# A minibinder at the strands and loop of RuvC

The surface covered by this binder lay on the crossover junction endodeoxyribonuclease RuvC, the bacterial enzyme that resolves Holliday junctions. It comprised β-strands bearing both charged and hydrophobic side chains, together with a neighbouring loop. The 66-residue minibinder met it mainly through its first and fourth helices. All structures and binding effects described here were predicted by a model, and none should be taken as an experimental result.

Target sequence: MRVMGVDPGLTRCGLSVVENGRGSQVVALDVDVVRTPSDAPVSKRLLAVSDVVEHWLDAHHPDVMAIERVFSQQNVSTVMGTAQAGGVIALAAARRGIDVHFHTPSEVKAAVTGNGAANKAQVTAMVTRILALQAKPTPADAADALALAICHCWRAPMIARMAEAEALGARHRQAYRAKVAGEVKATR

Starting binder sequence: MIADNPEVRRIVAGGLGERARRELRARFSEDDKREIRAALRRLARSGRARDIVRRSFLQRLLDAIE

Here is the predicted structure of the unmutated complex.
């Protein structure tokens, strides 16, 4: 399974591509940080991010896109830009028939370090070891994008099992509701 | 570069046991190995994350096929 990780943001957008191997093995294929000028119009910054993301989707052909869901209470304009970028990025994947999954920062940290409250240095150190990199990837946004893709690679079997259980339950609820709806109709 | 072939990437990701190494060696000529070594030299001193990731993949591949 090939996962494209996206850590959305207008000023700095982290991108990664990681491929699953046997057991817990993962191989990094690409990583970058897209930057846009903070003094450019939001529409042009979104276009720039979208264009790079679309290029990566077309170059790497990932099976899945993982997006980091980040919410900050400290800066409303930053949160809005992150949400806008995330929406544009998810739409680009959806138009290509690529499934999109969201992960929280604590979920990503827990997956790669075993500690949902890990700091950036701990995440970077673990990413470097997991991927057997010759040097730590910088800036930290690059390591974060790699961690996100690794997180999805390792969580995907559980995510798939949970989705199957949910679909089965939904079919049972729909069958029950249809039965109950038919019984109500018959008594009228 | 043949190192970018989707099948090569999948074999490397699947683990570099003896069967995988044999399969990779069959795909790579001496010219292909020289191309990988040249790319590794170009990437050797870069601190950029993209180049670090690329170097790591190419080194792993080269070690498997030599």
């Amino acid at each position: 399974m090939r996962v494209m990780g996206v850590d959305p943001g207008l000023t700095r957008c982290g991108l990664s591509v990681v491929e699953n191997g046997r057991g817990s093995q993962v191989v990094a294929l690409d990583v970058d940080v897209v930057r846009t000028p903070s003094d450019a119009p939001v529409s042009k910054r979104l276009l720039a991010v979208s264009d790079v993301v679309e290029h990566w989707l077309d170059a790497h052909h990932p099976d899945v896109m993982a997006i980091e869901r980040v919410f900050s209470q400290q800066n409303v304009s930053t949160v809005m830009g992150t949400a806008q970028a995330g929406g544009v990025i998810a739409l680009a994947a959806a138009r290509r028939g690529i499934d999109v999954h969201f992960h929280t920062p604590s979920e990503v940290k827990a997956a790669v370090t075993g500690n949902g409250a890990a700091n950036k240095a701990q995440v970077t150190a673990m990413v470097t070891r997991i991927l057997a990199l010759q040097a730590k990837p910088t800036p930290a946004d690059a390591a974060d994008a790699l961690a996100l893709a690794i997180c999805h690679c390792w969580r995907a079997p559980m995510i798939a099992r949970m989705a199957e259980a949910e679909a089965l339950g939904a079919r049972h609820r729909q069958a029950y509701r249809a039965k109950v709806a038919g019984e109500v109709k018959a008594t009228r | 570069m043949i190192a970018d072939n989707p099948e090569v990437r999948r074999i490397v990701a699947g683990g570099l046991g003896e069967r995988a190494r044999r399969e990779l060696r069959a795909r790579f000529s001496e010219d292909d190995k020289r191309e990988i070594r040249a790319a590794l030299r170009r990437l050797a001193r870069s601190g950029r994350a993209r180049d670090i990731v690329r170097r790591s993949f190419l080194q792993r591949l080269l070690d498997a096929i030599e």

Each trial made one or more replacements in the parent sequence, meaning the best design up to that point.

## Helices 1 and 4 against the strands

In the first trial, V12Q was predicted to diminish binding greatly. Val12, in binder helix 1, had only grazed the target's Val27, and Gln12 made an equally marginal contact with its Glu19. Elsewhere, binder Arg9, Arg50 and Phe57 lost their packing against target Leu29, Asp30 and Val27, respectively. The cost may therefore have come from a change in how both helices were seated.

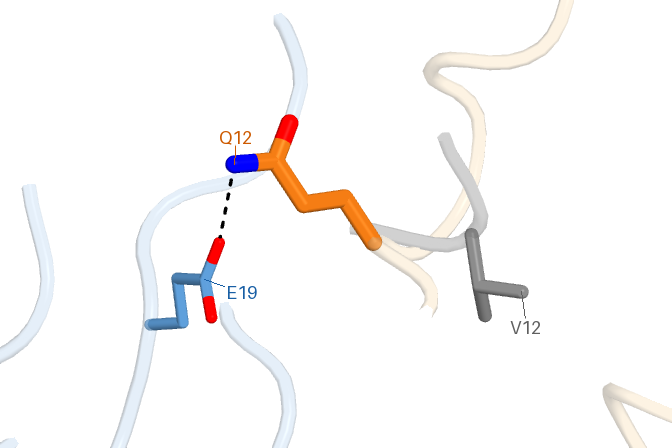
V12Q beside target Glu19, with the old side chain in gray, the new one in orange and the target in blue. Here and below, any dashes link polar atoms that lie close in one sampled model; the text follows the consensus of the predictions, so the two can differ.

The second trial combined R9M and V53N, and predicted binding was much weaker. In the parent sequence, Arg9 of helix 1 rested on target Leu29 near the like-charged Arg2, while Val53 of helix 4 nestled among target Ala28, Leu29, Asp30, Val31 and Leu133. The variant could not be placed reliably on RuvC. Burying a polar amide in valine's largely nonpolar niche was a plausible cause, although neither replacement was tested alone.

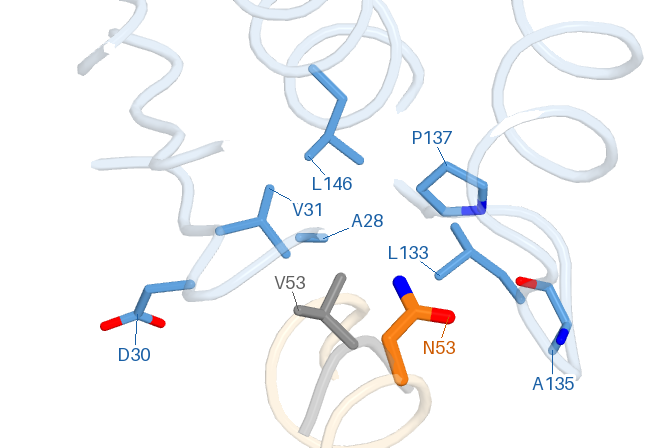
V53N among target Ala28, Asp30, Val31, Leu133 and Leu146.

R50W with V53L, the third trial, underperformed badly in silico. Binder Arg50, also in helix 4, had lain along target Asp30, Val31 and Asp32, forming salt bridges with both aspartates. Tryptophan could not supply that charge, and leucine needed more room than valine. Either might have mattered, but no dependable bound structure emerged to distinguish them.

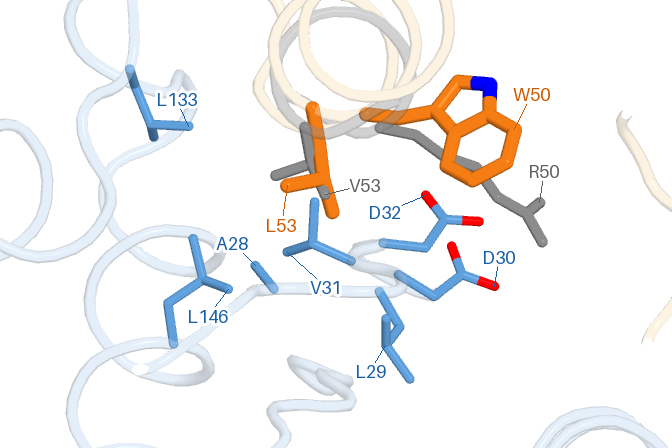
R50W and V53L with target residues Ala28 to Asp32, Leu133 and Leu146.

The fourth trial made R50Q alone, which was predicted to be damaging. Gln50 formed a hydrogen bond to target Asp30 but surrendered arginine's salt bridges and its packing along the strand. A shorter, neutral side chain seemed an incomplete substitute opposite this acidic patch.

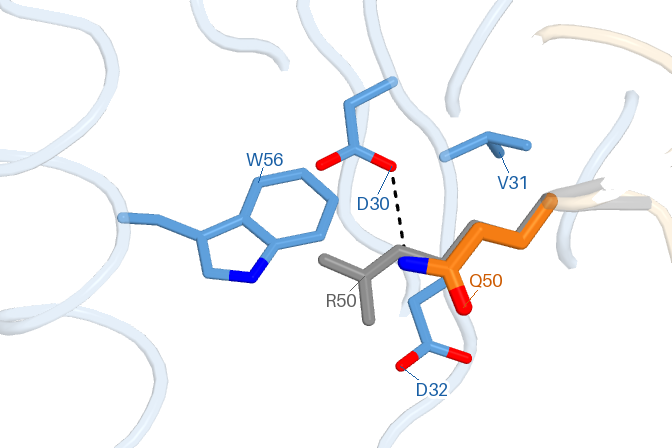
R50Q with target Asp30, Val31, Asp32 and Trp56.

## The target loop and the flanks of the site

With S56L, in the fifth trial, predicted binding was weaker. Ser56 of binder helix 4 had touched target Leu133 and formed a hydrogen bond to the backbone of Ala132 in the same loop. Leucine kept the Leu133 contact but had no hydroxyl to offer, and binder Phe57 also parted from target Val27. Added hydrophobic bulk apparently did not repay the lost polar bond.

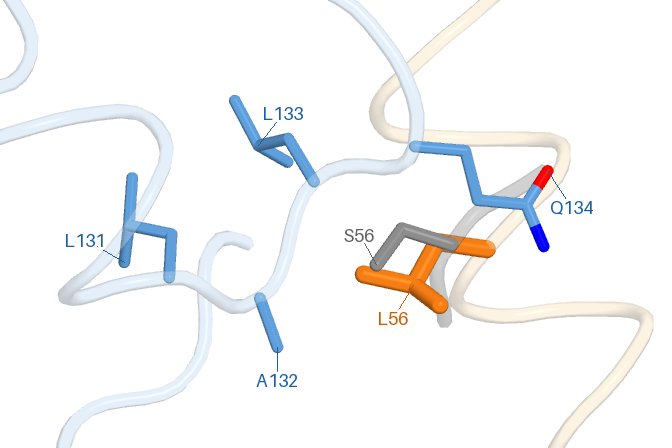
S56L beside target Leu131, Ala132, Leu133 and Gln134.

The sixth trial introduced R50I, S56M and F57I, a set predicted to be severely damaging. It stripped helix 4 of the charge facing the target aspartates, the hydroxyl facing the loop and the aromatic ring lying on target Val27 and Leu29. The modelled complex was too uncertain to interpret, and the loss could not be divided among the replacements.

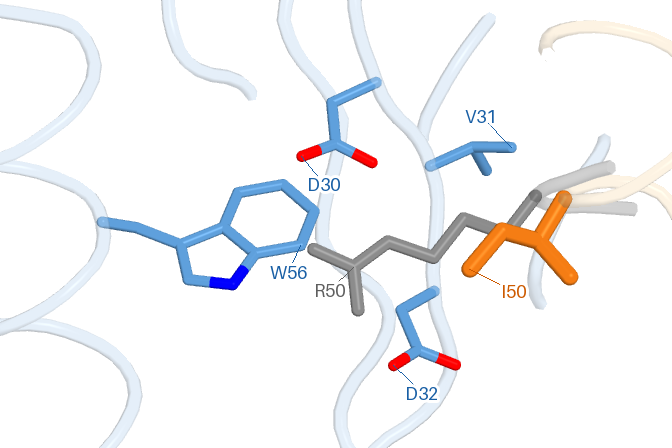
R50I with target Asp30, Val31, Asp32 and Trp56.

A13Q and A49W, paired in the seventh trial, were predicted to diminish binding sharply. Ala13 of binder helix 1 had fitted against target Glu19 and Val27, and Ala49 of helix 4 against target Pro137. No trustworthy arrangement was found for the variant. Alanine allows a helix to approach closely, so one or both larger side chains may have held the surfaces apart.

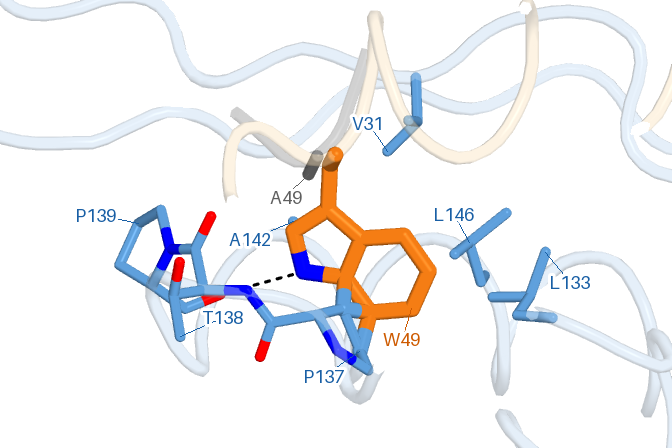
A49W near target Val31, Leu133, Pro137, Ala142 and Leu146.

The eighth trial, R10K with G14F in helix 1, underperformed in silico. Lys10 settled against target Glu19, which Arg10 had only brushed. Phe14 spread over target Glu19, Asn20, Gly21 and Gln25, but the hydrogen bond from the glycine backbone to target Arg22 disappeared. Binder Ala13 and Arg50 also lost packing on target Glu19 and Asp30, respectively, suggesting that the new contacts came at the expense of existing ones. The starting design remained the parent sequence.

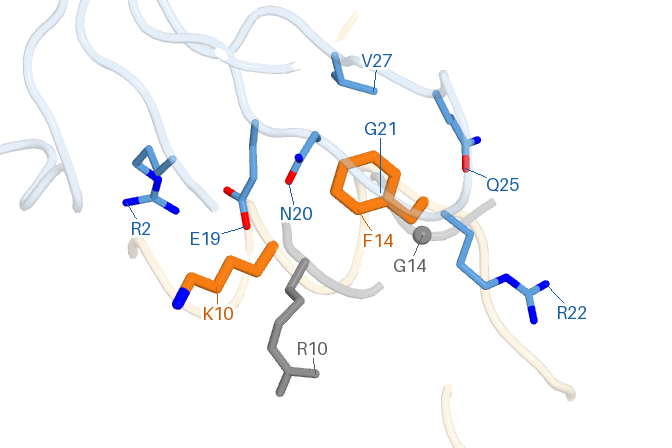
G14F and R10K with target Glu19, Asn20, Gly21, Arg22 and Gln25.

In the ninth trial, I2L with S56T was predicted to boost binding, and both entered the parent sequence. Binder position 2 lay in a loop and made no persistent target contact with either side chain. Thr56 stayed against target Leu133 and bonded to the backbone of Gln134, where serine had used that of Ala132. Binder Arg55 also came to rest on target Gln134. Threonine, which retained a hydroxyl while adding a methyl group, was the likelier contributor, though its effect was not isolated.

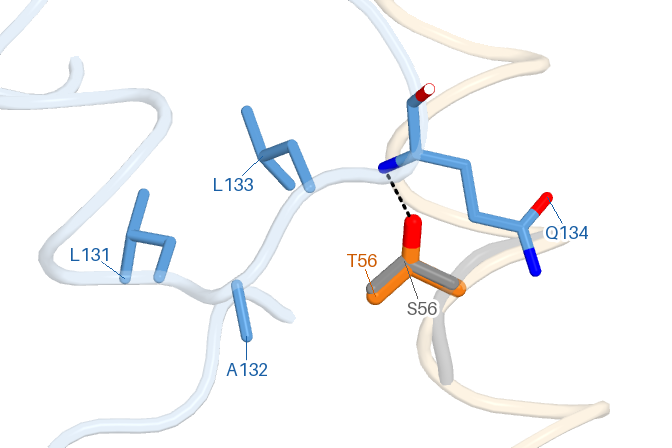
S56T beside target Leu131, Ala132, Leu133 and Gln134.

## The hydrophobic centre and its rim

The tenth trial made V53L, R55L and T56A, and predicted binding fell far below that of the new parent sequence. Leu53 reached target Leu133 and Leu146 but left Leu29. Leu55 and Ala56 still touched the target loop, yet both positions lost their hydrogen bonds to its Gln134. In binder helix 1, Arg9 and Ala13 came away from target Leu29 and Val27. Extra bulk at the centre, weaker attachment to the loop, or both could have been responsible.

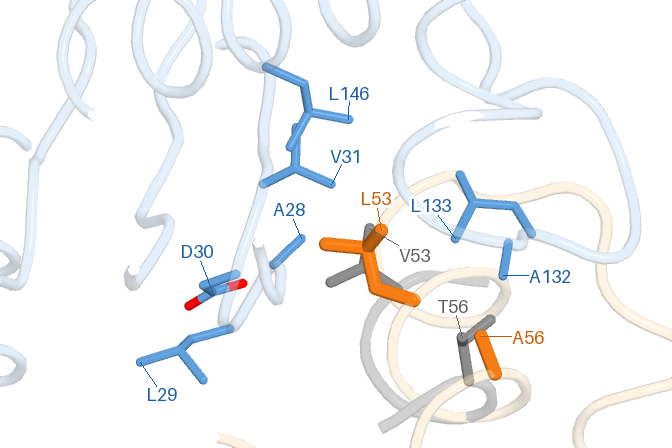
V53L and T56A with target residues Ala28 to Val31, Ala132, Leu133 and Leu146.

V12E and F57L, in the eleventh trial, underperformed by a wide margin in silico. Glu12 lay more fully against target Val27 than valine had, whereas Leu57 retained only target Leu29 and gave up Val27. Binder Ala13 also left Val27, gaining a main-chain hydrogen bond with target Arg22, and binder Val53 lost touch with target Asp30. A hydrophobic target residue had thus exchanged nonpolar partners for a charged one, probably a poor trade.

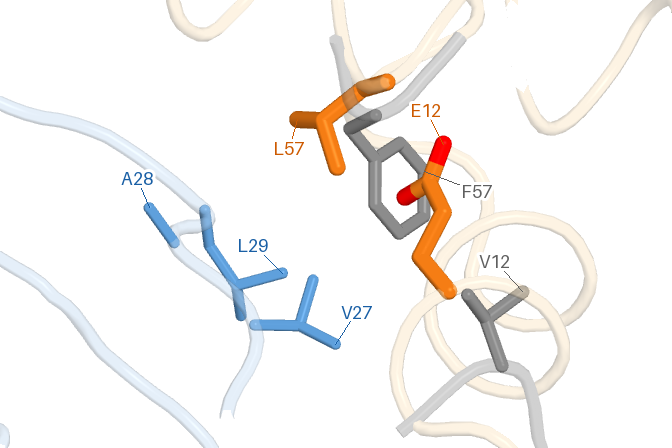
F57L and V12E beside target Val27, Ala28 and Leu29.

The twelfth trial, G15H with A49L, was predicted to diminish binding. Gly15, in a binder loop, had bonded through its backbone to target Gln25, which histidine merely skimmed. Leu49 kept target Pro137 and added Val31 and Ala142, but lost alanine's main-chain hydrogen bond with target Thr138. Binder Thr56 and Arg60 also lost their bonds to the target loop backbone. New contacts by binder Ala13, Arg50 and Arg60 evidently did not compensate.

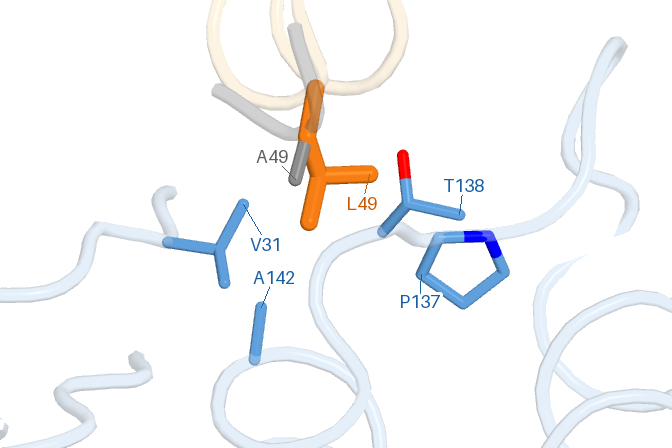
A49L among target Val31, Pro137, Thr138 and Ala142.

## The charged residues of the strands

R9E, the thirteenth trial, was predicted to be advantageous and was carried forward. Binder Arg9 had placed a positive charge near target Arg2. Glu9 formed a salt bridge with that residue while still lying against target Leu29. Relief of the repulsion, together with the new pairing, offered a straightforward explanation, even though binder Arg50 lost its packing on target Asp30.

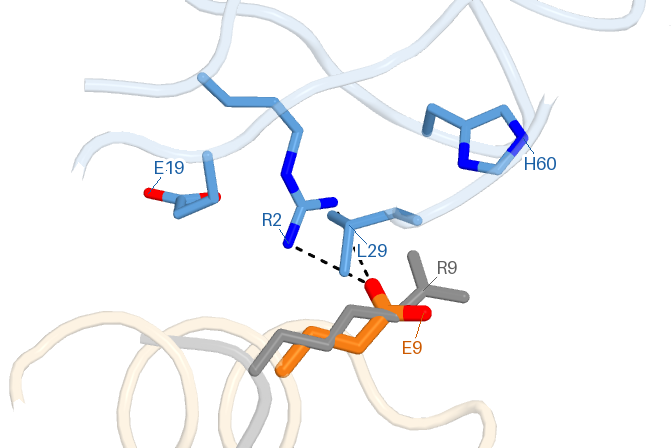
R9E with target Arg2, Glu19, Leu29 and His60.

The fourteenth trial made R50W on its own, and predicted binding was much weaker. Trp50 formed a hydrogen bond to target Asp30, but the salt bridges to Asp30 and Asp32 were gone, as was the packing on Val31 and Asp32. Binder Glu9 also ended up near the like charge of target Glu19. As with glutamine, a neutral donor appeared unable to replace arginine, and the rigid indole may have fitted less well still.

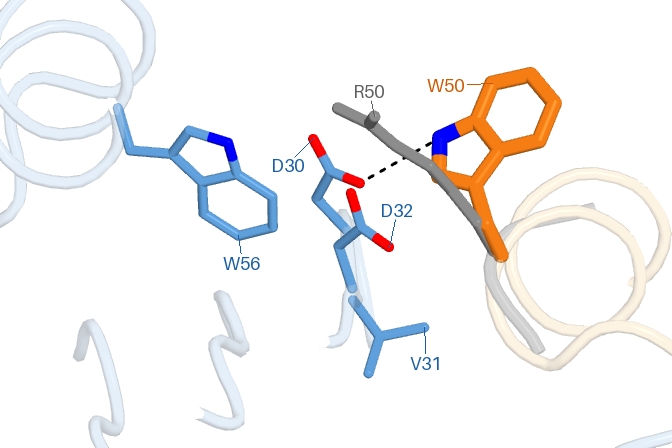
R50W with target Asp30, Val31, Asp32 and Trp56.

E9Q, R10E and G14A together, in the fifteenth trial, outperformed the parent sequence in silico and were retained. Gln9 exchanged the salt bridge with target Arg2 for a hydrogen bond and remained on Leu29. Binder Arg10 had been near target Arg2, while Glu10 approached another like charge, target Glu19. Ala14 lightly touched target Gly21, Arg22 and Gln25, where glycine had grazed only Arg22. Removing a further positive charge near Arg2 may have helped, but the contacts did not clearly explain the gain.

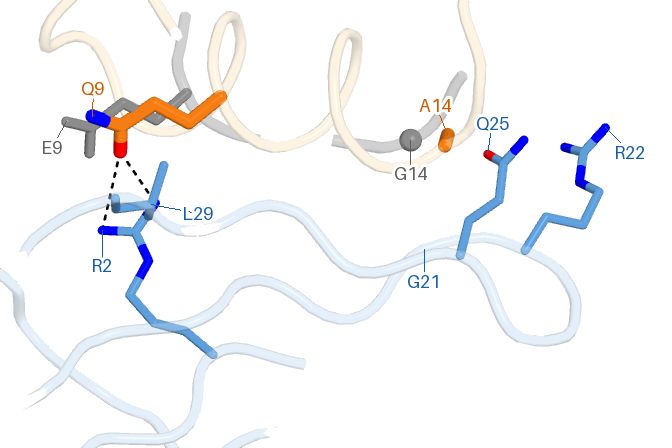
E9Q and G14A with target Arg2, Gly21, Arg22, Gln25 and Leu29.

## The interface as a whole

The best design came from the fifteenth trial and carried I2L, R9Q, R10E, G14A and S56T relative to the start. Its predicted binding was much stronger than that of the starting design, and its interface was modelled with confidence.

Final binder sequence: MLADNPEVQEIVAAGLGERARRELRARFSEDDKREIRAALRRLARSGRARDIVRRTFLQRLLDAIE

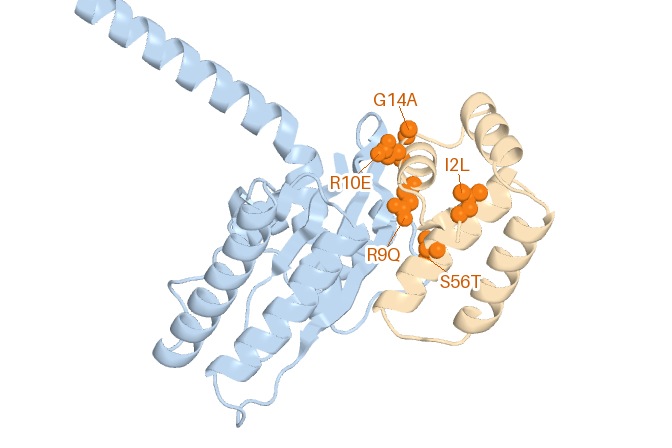
The final complex, with RuvC in pale blue, the binder in pale orange and the side chains that differ from the start as orange spheres.

The predictions favoured a binder anchored by helix 4, with arginine at position 50 to pair with target Asp30 and Asp32. They also favoured retaining compact Val53 and aromatic Phe57 over the hydrophobic strand residues, although these were only replaced in combination. Along the target loop, the preferred designs offered hydrogen bonds: a small hydroxyl side chain at binder position 56 and Arg55 for target Gln134, and binder Arg60 for the backbone of target Leu131.

On helix 1, the predictions favoured glutamate or glutamine at position 9, able to bond with target Arg2 while resting on Leu29. The clearest things to avoid were a positive charge at binder position 9, a neutral residue at 50, glutamine at 12 and leucine at 56. Combined replacements also argued, less directly, against bulky side chains at binder positions 13, 14, 15 and 49, where alanine or glycine sat close to the target.